Target, a DUF2283 domain-containing protein from Psychrobacter: MTKDKNIEAVYTMTKLTELILKNEEITEGHYLAVIIPDITGGQIKSSTEDKSTQGLIIEFNAINLIKVNENTENAVDASCLTD

Starting design, a 94-residue minibinder: SKTYSAKVRVRVDGDNIYVDVTAYKADDDNKEELETIEGEVDISPSDKEKIEEFAEEFAEKVKEKLKKKFSPIGILLVVIGILFAFKLIVEILN

Predicted complex (target, then binder):
Amino acid sequence: MTKDKNIEAVYTMTKLTELILKNEEITEGHYLAVIIPDITGGQIKSSTEDKSTQGLIIEFNAINLIKVNENTENAVDASCLTD
Amino acid sequence: SKTYSAKVRVRVDGDNIYVDVTAYKADDDNKEELETIEGEVDISPSDKEKIEEFAEEFAEKVKEKLKKKFSPIGILLVVIGILFAFKLIVEILN
Repeated sequence: MTKDKNIEAVYTMTKLTELILKNEEITEGHYLAVIIPDITGGQIKSSTEDKSTQGLIIEFNAINLIKVNENTENAVDASCLTD
Repeated sequence: SKTYSAKVRVRVDGDNIYVDVTAYKADDDNKEELETIEGEVDISPSDKEKIEEFAEEFAEKVKEKLKKKFSPIGILLVVIGILFAFKLIVEILN
């Protein structure tokens, strides 16, 4: 169901935001992690065979930590993560 | 500073779906390929529920293989990439 996938995705992105905030030692502000994928579609070569079929390549190279206001949905409050 | 990247490739050949994931950990100018994990399944591209089930199982398999080499940040990136790739391929093919 769409709602189940939305909830799982929100939890995963929130957890990612928390881990980045802790790793970067950010203690103040509200933040949200955003992943920007590079997407290529069309005929994709097999890695083990010499042929191409319909497919996708998705590459994730960047994770952006965006500072947002406290009213932003799913934002992580950095001050709540550390003592 | 460390960066993580994941390259997810999904191919459909009739009722066969192939996936491979390459996970990288980069430190400055050095890019180290840590794992390449492959999967294959005989599922019609129109069977959304079975494809989603396979995607979740494959993501868990990849998560377990990366557990010793990747931080939780890198693992989440890869899992998100796998789930997103399968969602997109289903929408494109249906």

All structures and outcomes described here were predicted computationally, not measured. At the starting site, the binder's first strand paired with a target strand, its A6, V8, V10 and V12 making backbone hydrogen bonds with target F60, I58, L56 and Q54. Its second helix lay against a largely hydrophobic surface formed by target helix and strand residues. Each mutant was compared with the template, meaning the best design so far.

The first mutant, I89L, altered a second-helix residue that rested on target G55 and L56. Predicted affinity was maintained, and the starting design remained the template. The mutant could not be placed reliably on the target, so the leucine's contacts were unknown.

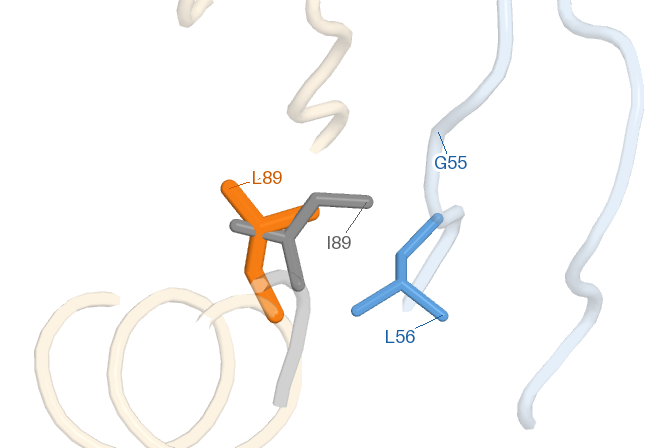
Binder I89L beside target G55 and L56, with the old side chain gray, the new one orange and target residues blue. Each close-up shows one of several predicted models, with close polar atoms joined by dashes; the text counts only contacts that most of the models share.

V8Y+A85M changed the strand valine paired with target I58 and a second-helix alanine touching that same residue. This variant seemed, in the prediction, to bind less strongly than the template and was dropped. No dependable pose emerged, so crowding around target I58 by the larger side chains is only a guess.

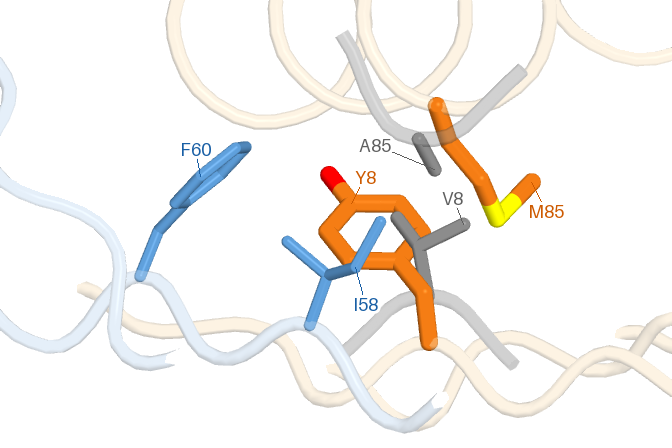
Binder V8Y+A85M with target I58 and F60.

L76A shortened a second-helix leucine that lay against target T12, K15, L16 and L19. With it in place, the binder was predicted to outbind the template by a wide margin, and it became the new template. A76 touched target Y11, and the binder's first helix gained contacts: E56 and E60 with target I7, and K63 with target Y11. Removing bulk probably let the target helix settle against both binder helices.

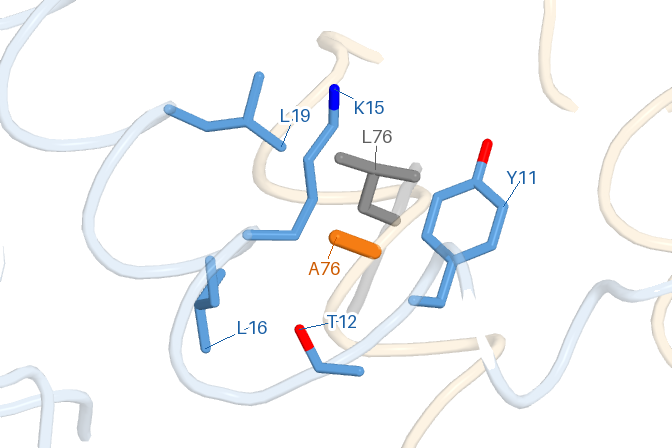
Binder L76A among target Y11, T12, K15, L16 and L19.

R9K+K25E changed a first-strand arginine touching target I57 and a second-strand lysine with no lasting target contact. The design became a tighter binder in the model, and both mutations were carried forward. K9 reached target I44 as well as I57, while E25 stayed out of contact. Binder S5 gained hydrogen bonds to target F60 and N61, and binder V10 met target L56. The paired strands may have fitted more closely, though neither mutation can be credited alone.

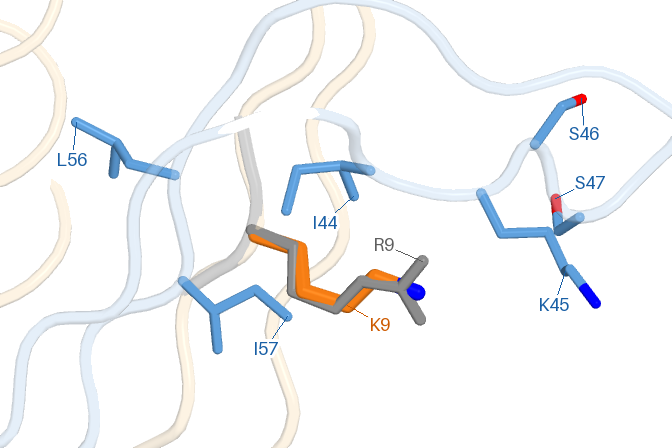
Binder R9K near target I44, K45, L56 and I57.

D27S removed a charge from the second strand, at a position without persistent target contact. It produced equivalent predicted binding and was not kept. The serine also stayed clear of the target, which likely explains the neutral result, although binder A59 lost its contact with target I7.

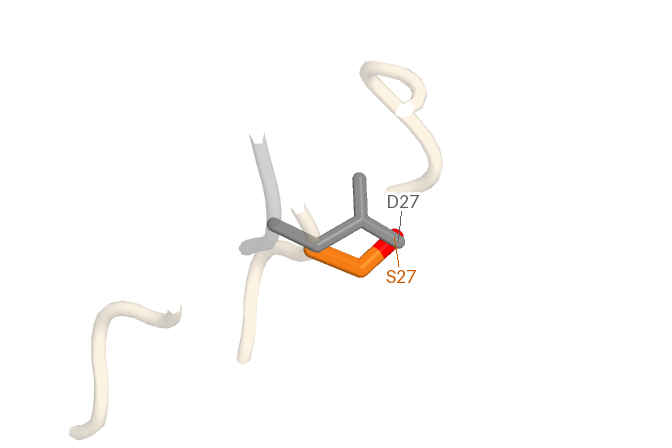
Binder D27S, with no target residue near enough to draw.

R11E+A85K replaced a first-strand arginine that lay on target I44 and hydrogen-bonded to S46 and T53, along with the alanine on target I58. The computed outcome was a large loss, so the template stood. The binder adopted a different pose, with E11 disengaged and K85 touching target I39 and bonding to the P37 backbone. Losing the arginine's contacts, putting a charge against a hydrophobic patch, or both could have been responsible.

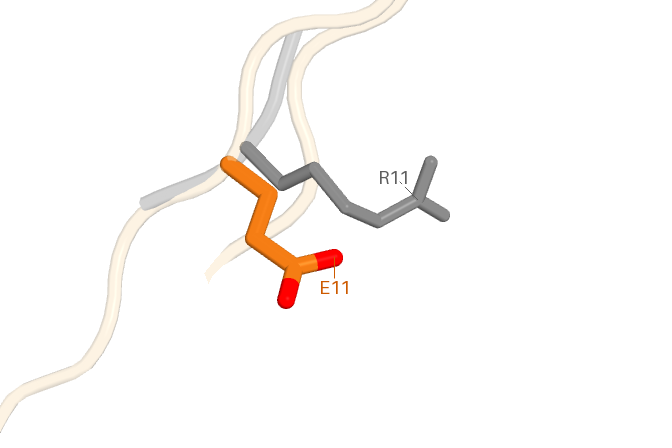
Binder R11E, with the old binder overlaid on the new pose and no target residue within drawing range.

L83Y altered a second-helix leucine resting on target I7 and E8. Predicted affinity fell sharply relative to the template, which was retained. The tyrosine only grazed target E8 and T12, and binder E56 and A59 stopped packing against target I7. The larger, more polar ring probably fitted poorly where the helices met.

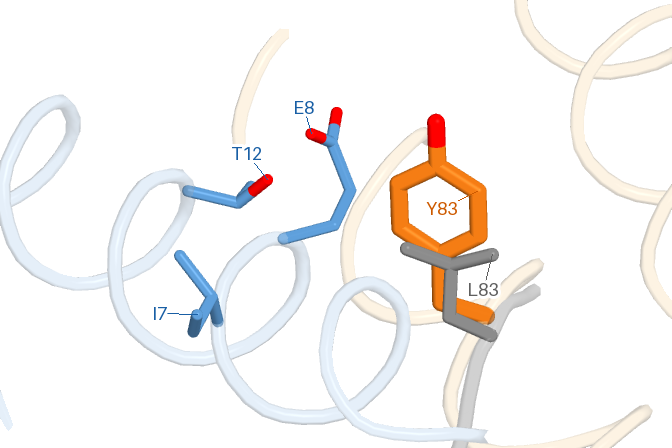
Binder L83Y beside target I7, E8 and T12.

D13F+P72V changed a first-strand aspartate that touched target T53 and formed a salt bridge with K51, near the like-charged E49, plus a second-helix proline on target L19. The variant was modelled as binding far less strongly than the template and was discarded. F13 still touched target T53 and V72 target L19, but the salt bridge vanished and binder R11 lost interactions with target I44 and S46. The aspartate may have anchored this end of the strand, though the proline could also have mattered.

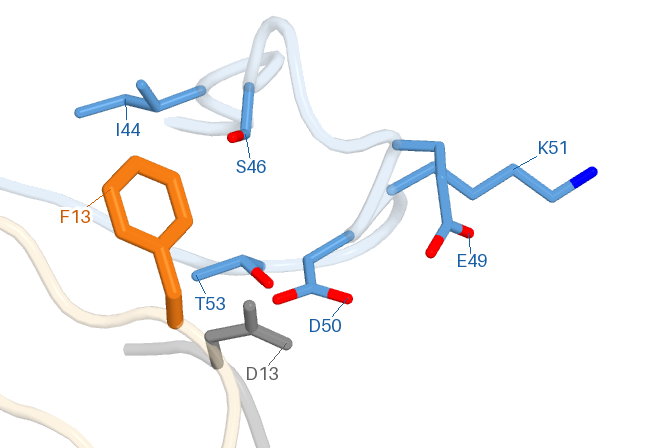
Binder D13F near target E49, K51 and T53.

V12N+L88I altered a valine whose backbone bonded to target T53 and Q54, and a second-helix leucine touching target I39 and L56. With these in place, the binder was predicted to underperform the template, and neither was kept. N12 retained only the bond to target Q54, and I88 only the contact with target L56. Asparagine favors strands less than valine, and isoleucine branches closer to the backbone than leucine, so either could have loosened the fit.

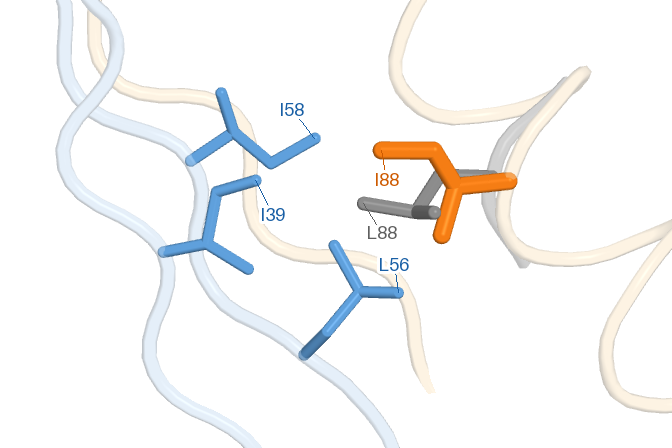
Binder L88I with target I39, L56 and I58.

K7M+A76F replaced a first-strand lysine that lay across target I57 and made a salt bridge with E59, together with the alanine on target Y11. Once they were introduced, the design became a much weaker predicted binder, and the template stayed. M7 touched only target I57, while F76 contacted target Y11, T12, K15 and L16. Like the original leucine, phenylalanine may have propped the helices apart despite its extra contacts, but the lost salt bridge could share the blame.

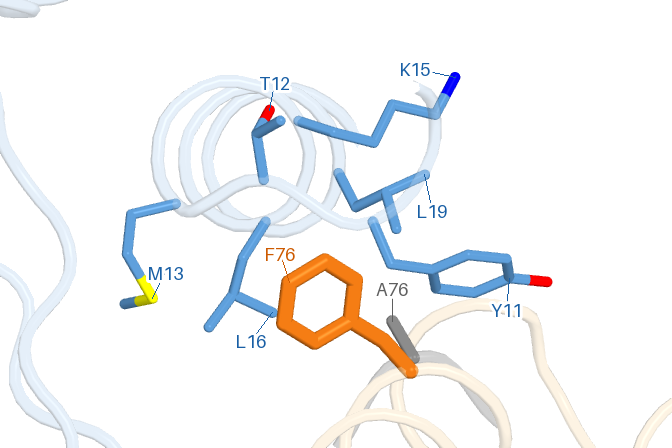
Binder A76F among target Y11, T12, K15 and L16.

I73T changed a second-helix isoleucine nestled against target L19, I20 and N23. It produced far looser computed binding than the template and was set aside. T73 reached only target I20, suggesting that a smaller, polar side chain could not cover this mostly hydrophobic patch.

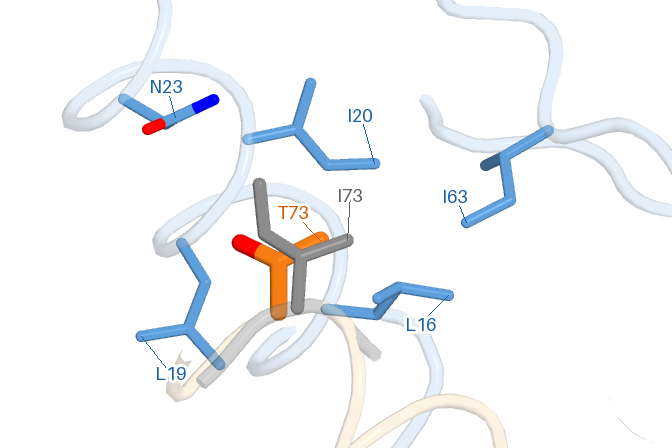
Binder I73T beside target L19, I20 and N23.

V10I+D20E enlarged a valine that both paired with and leaned on target L56, and a second-strand aspartate outside the interface. The predicted outcome was an improvement, making this mutant the template. I10 kept both interactions with target L56, E20 made no stable target contact, and binder A6 now packed against target F60. Isoleucine plausibly filled the space better while still suiting a strand, but the mutations were not tested separately.

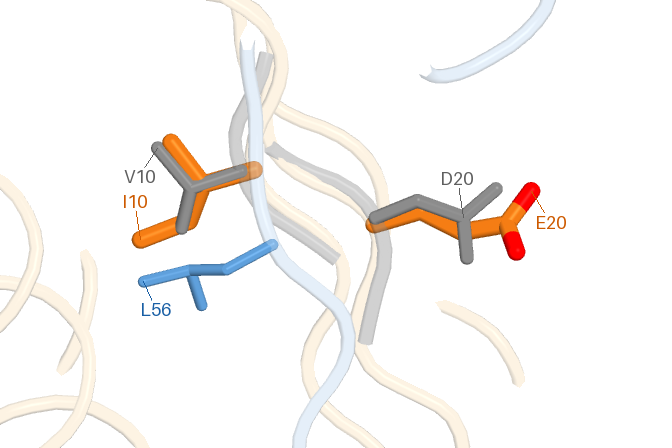
Binder V10I+D20E with target L56.

F84A+A85L changed neighbors in the second helix: a phenylalanine against target P37, I58 and F60, and the alanine on target I58. Expected affinity decreased, leaving the template in place. A84 fell out of contact, while L85 spread over target L56, I57 and I58. The leucine's new contacts apparently could not make up for the missing aromatic ring, or its bulk was itself unhelpful.

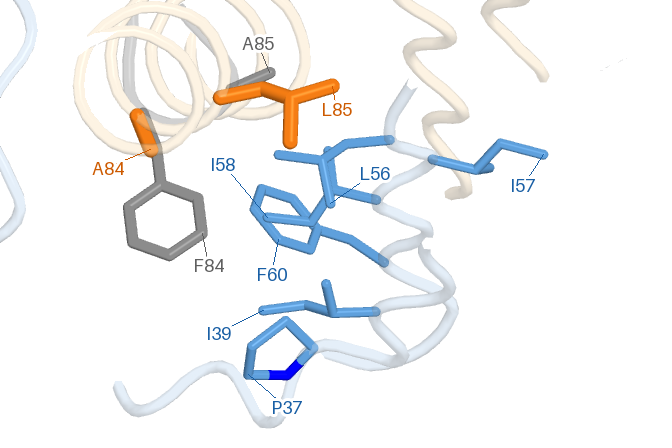
Binder F84A+A85L near target P37, L56, I57, I58 and F60.

K9R+I89L restored arginine where lysine touched target I44 and I57, and revisited the isoleucine on target G55 and L56. The variant seemed, by prediction, to bind about as strongly as the template and was not adopted. R9 kept the lysine's contacts and bonded to the target K45 backbone, while L89 touched only target L56. Since I89L alone had also been neutral, position 9 probably tolerated either long, positive side chain.

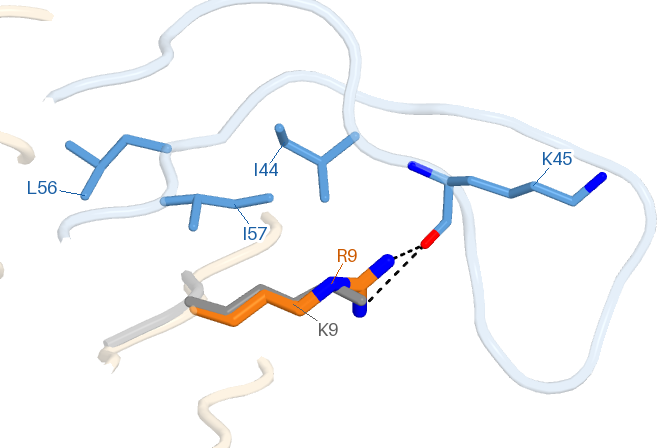
Binder K9R beside target I44, K45, L56 and I57.

S5W+R11M replaced a first-strand serine that just brushed target F60 and N61, and the arginine engaging target I44, S46 and T53. In the model, this binder fell short of the template and was dropped. W5 lay on target E59 and N61 and hydrogen-bonded to E59. M11 preserved the arginine's packing but not its hydrogen bonds. As with R11E, losing those bonds may have hurt, though both mutants carried another mutation.

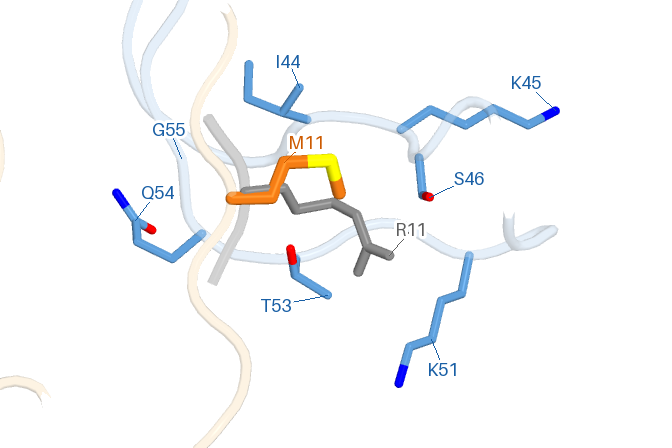
Binder R11M with target I44, S46 and T53.

K7H changed the lysine lying across target I57 and E59. The design became a weaker predicted binder, so the template was kept. H7 touched the same residues, although binder I10 stopped packing against target L56. The local contacts did not explain the loss, but histidine, like methionine earlier, lacks a dependable positive charge to complement target E59.

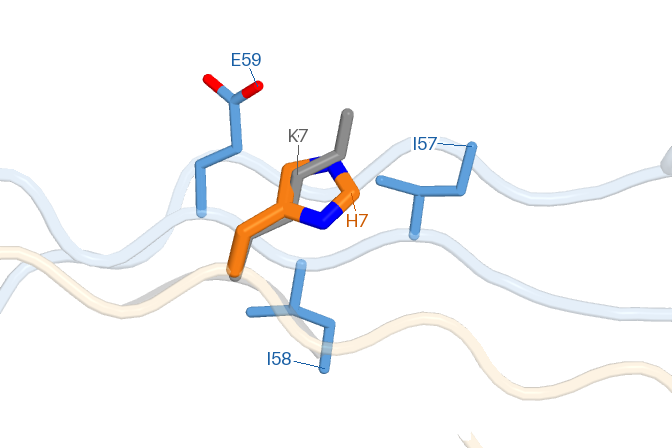
Binder K7H near target I57, I58 and E59.

The best design overall, predicted to bind far better than the start, carried R9K+V10I+D20E+K25E+L76A: SKTYSAKVKIRVDGDNIYVEVTAYEADDDNKEELETIEGEVDISPSDKEKIEEFAEEFAEKVKEKLKKKFSPIGIALVVIGILFAFKLIVEILN

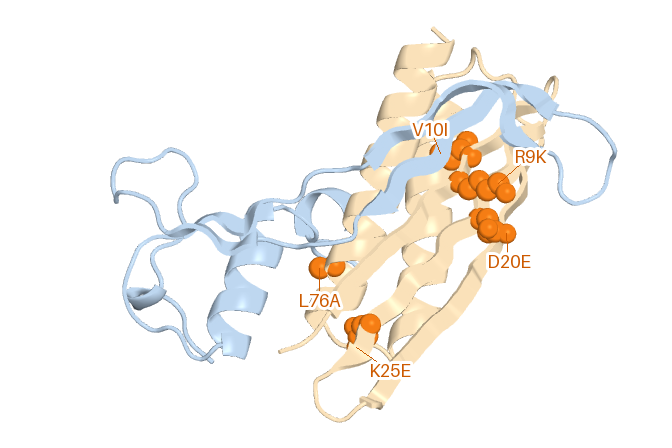
The whole final complex, with the target pale blue, the binder pale orange and side chains that differ from the start as orange spheres.

Against this target, the predictions favor a binder whose strand positions 6, 8, 10 and 12 pair with the backbone of target Q54 to F60, with strand-friendly isoleucine at 10 and valine at 12. Between these, they favor charged side chains: lysine at 7, lysine or arginine at 9, arginine at 11 for hydrogen bonds to target S46 and T53, and aspartate at 13 opposite target K51.

On the binder's second helix, they favor substantial hydrophobic residues at 73, 83, 84 and 88, but a small one at 76, where alanine gave the clearest predicted gain. They argue against bulk at 76, more polar replacements at 73 or 83, and removing the first strand's charges. No mutant that enlarged binder A85 helped either, though that lesson, like those for positions 10 to 13, 84 and 88, rests on combined mutations and is less certain.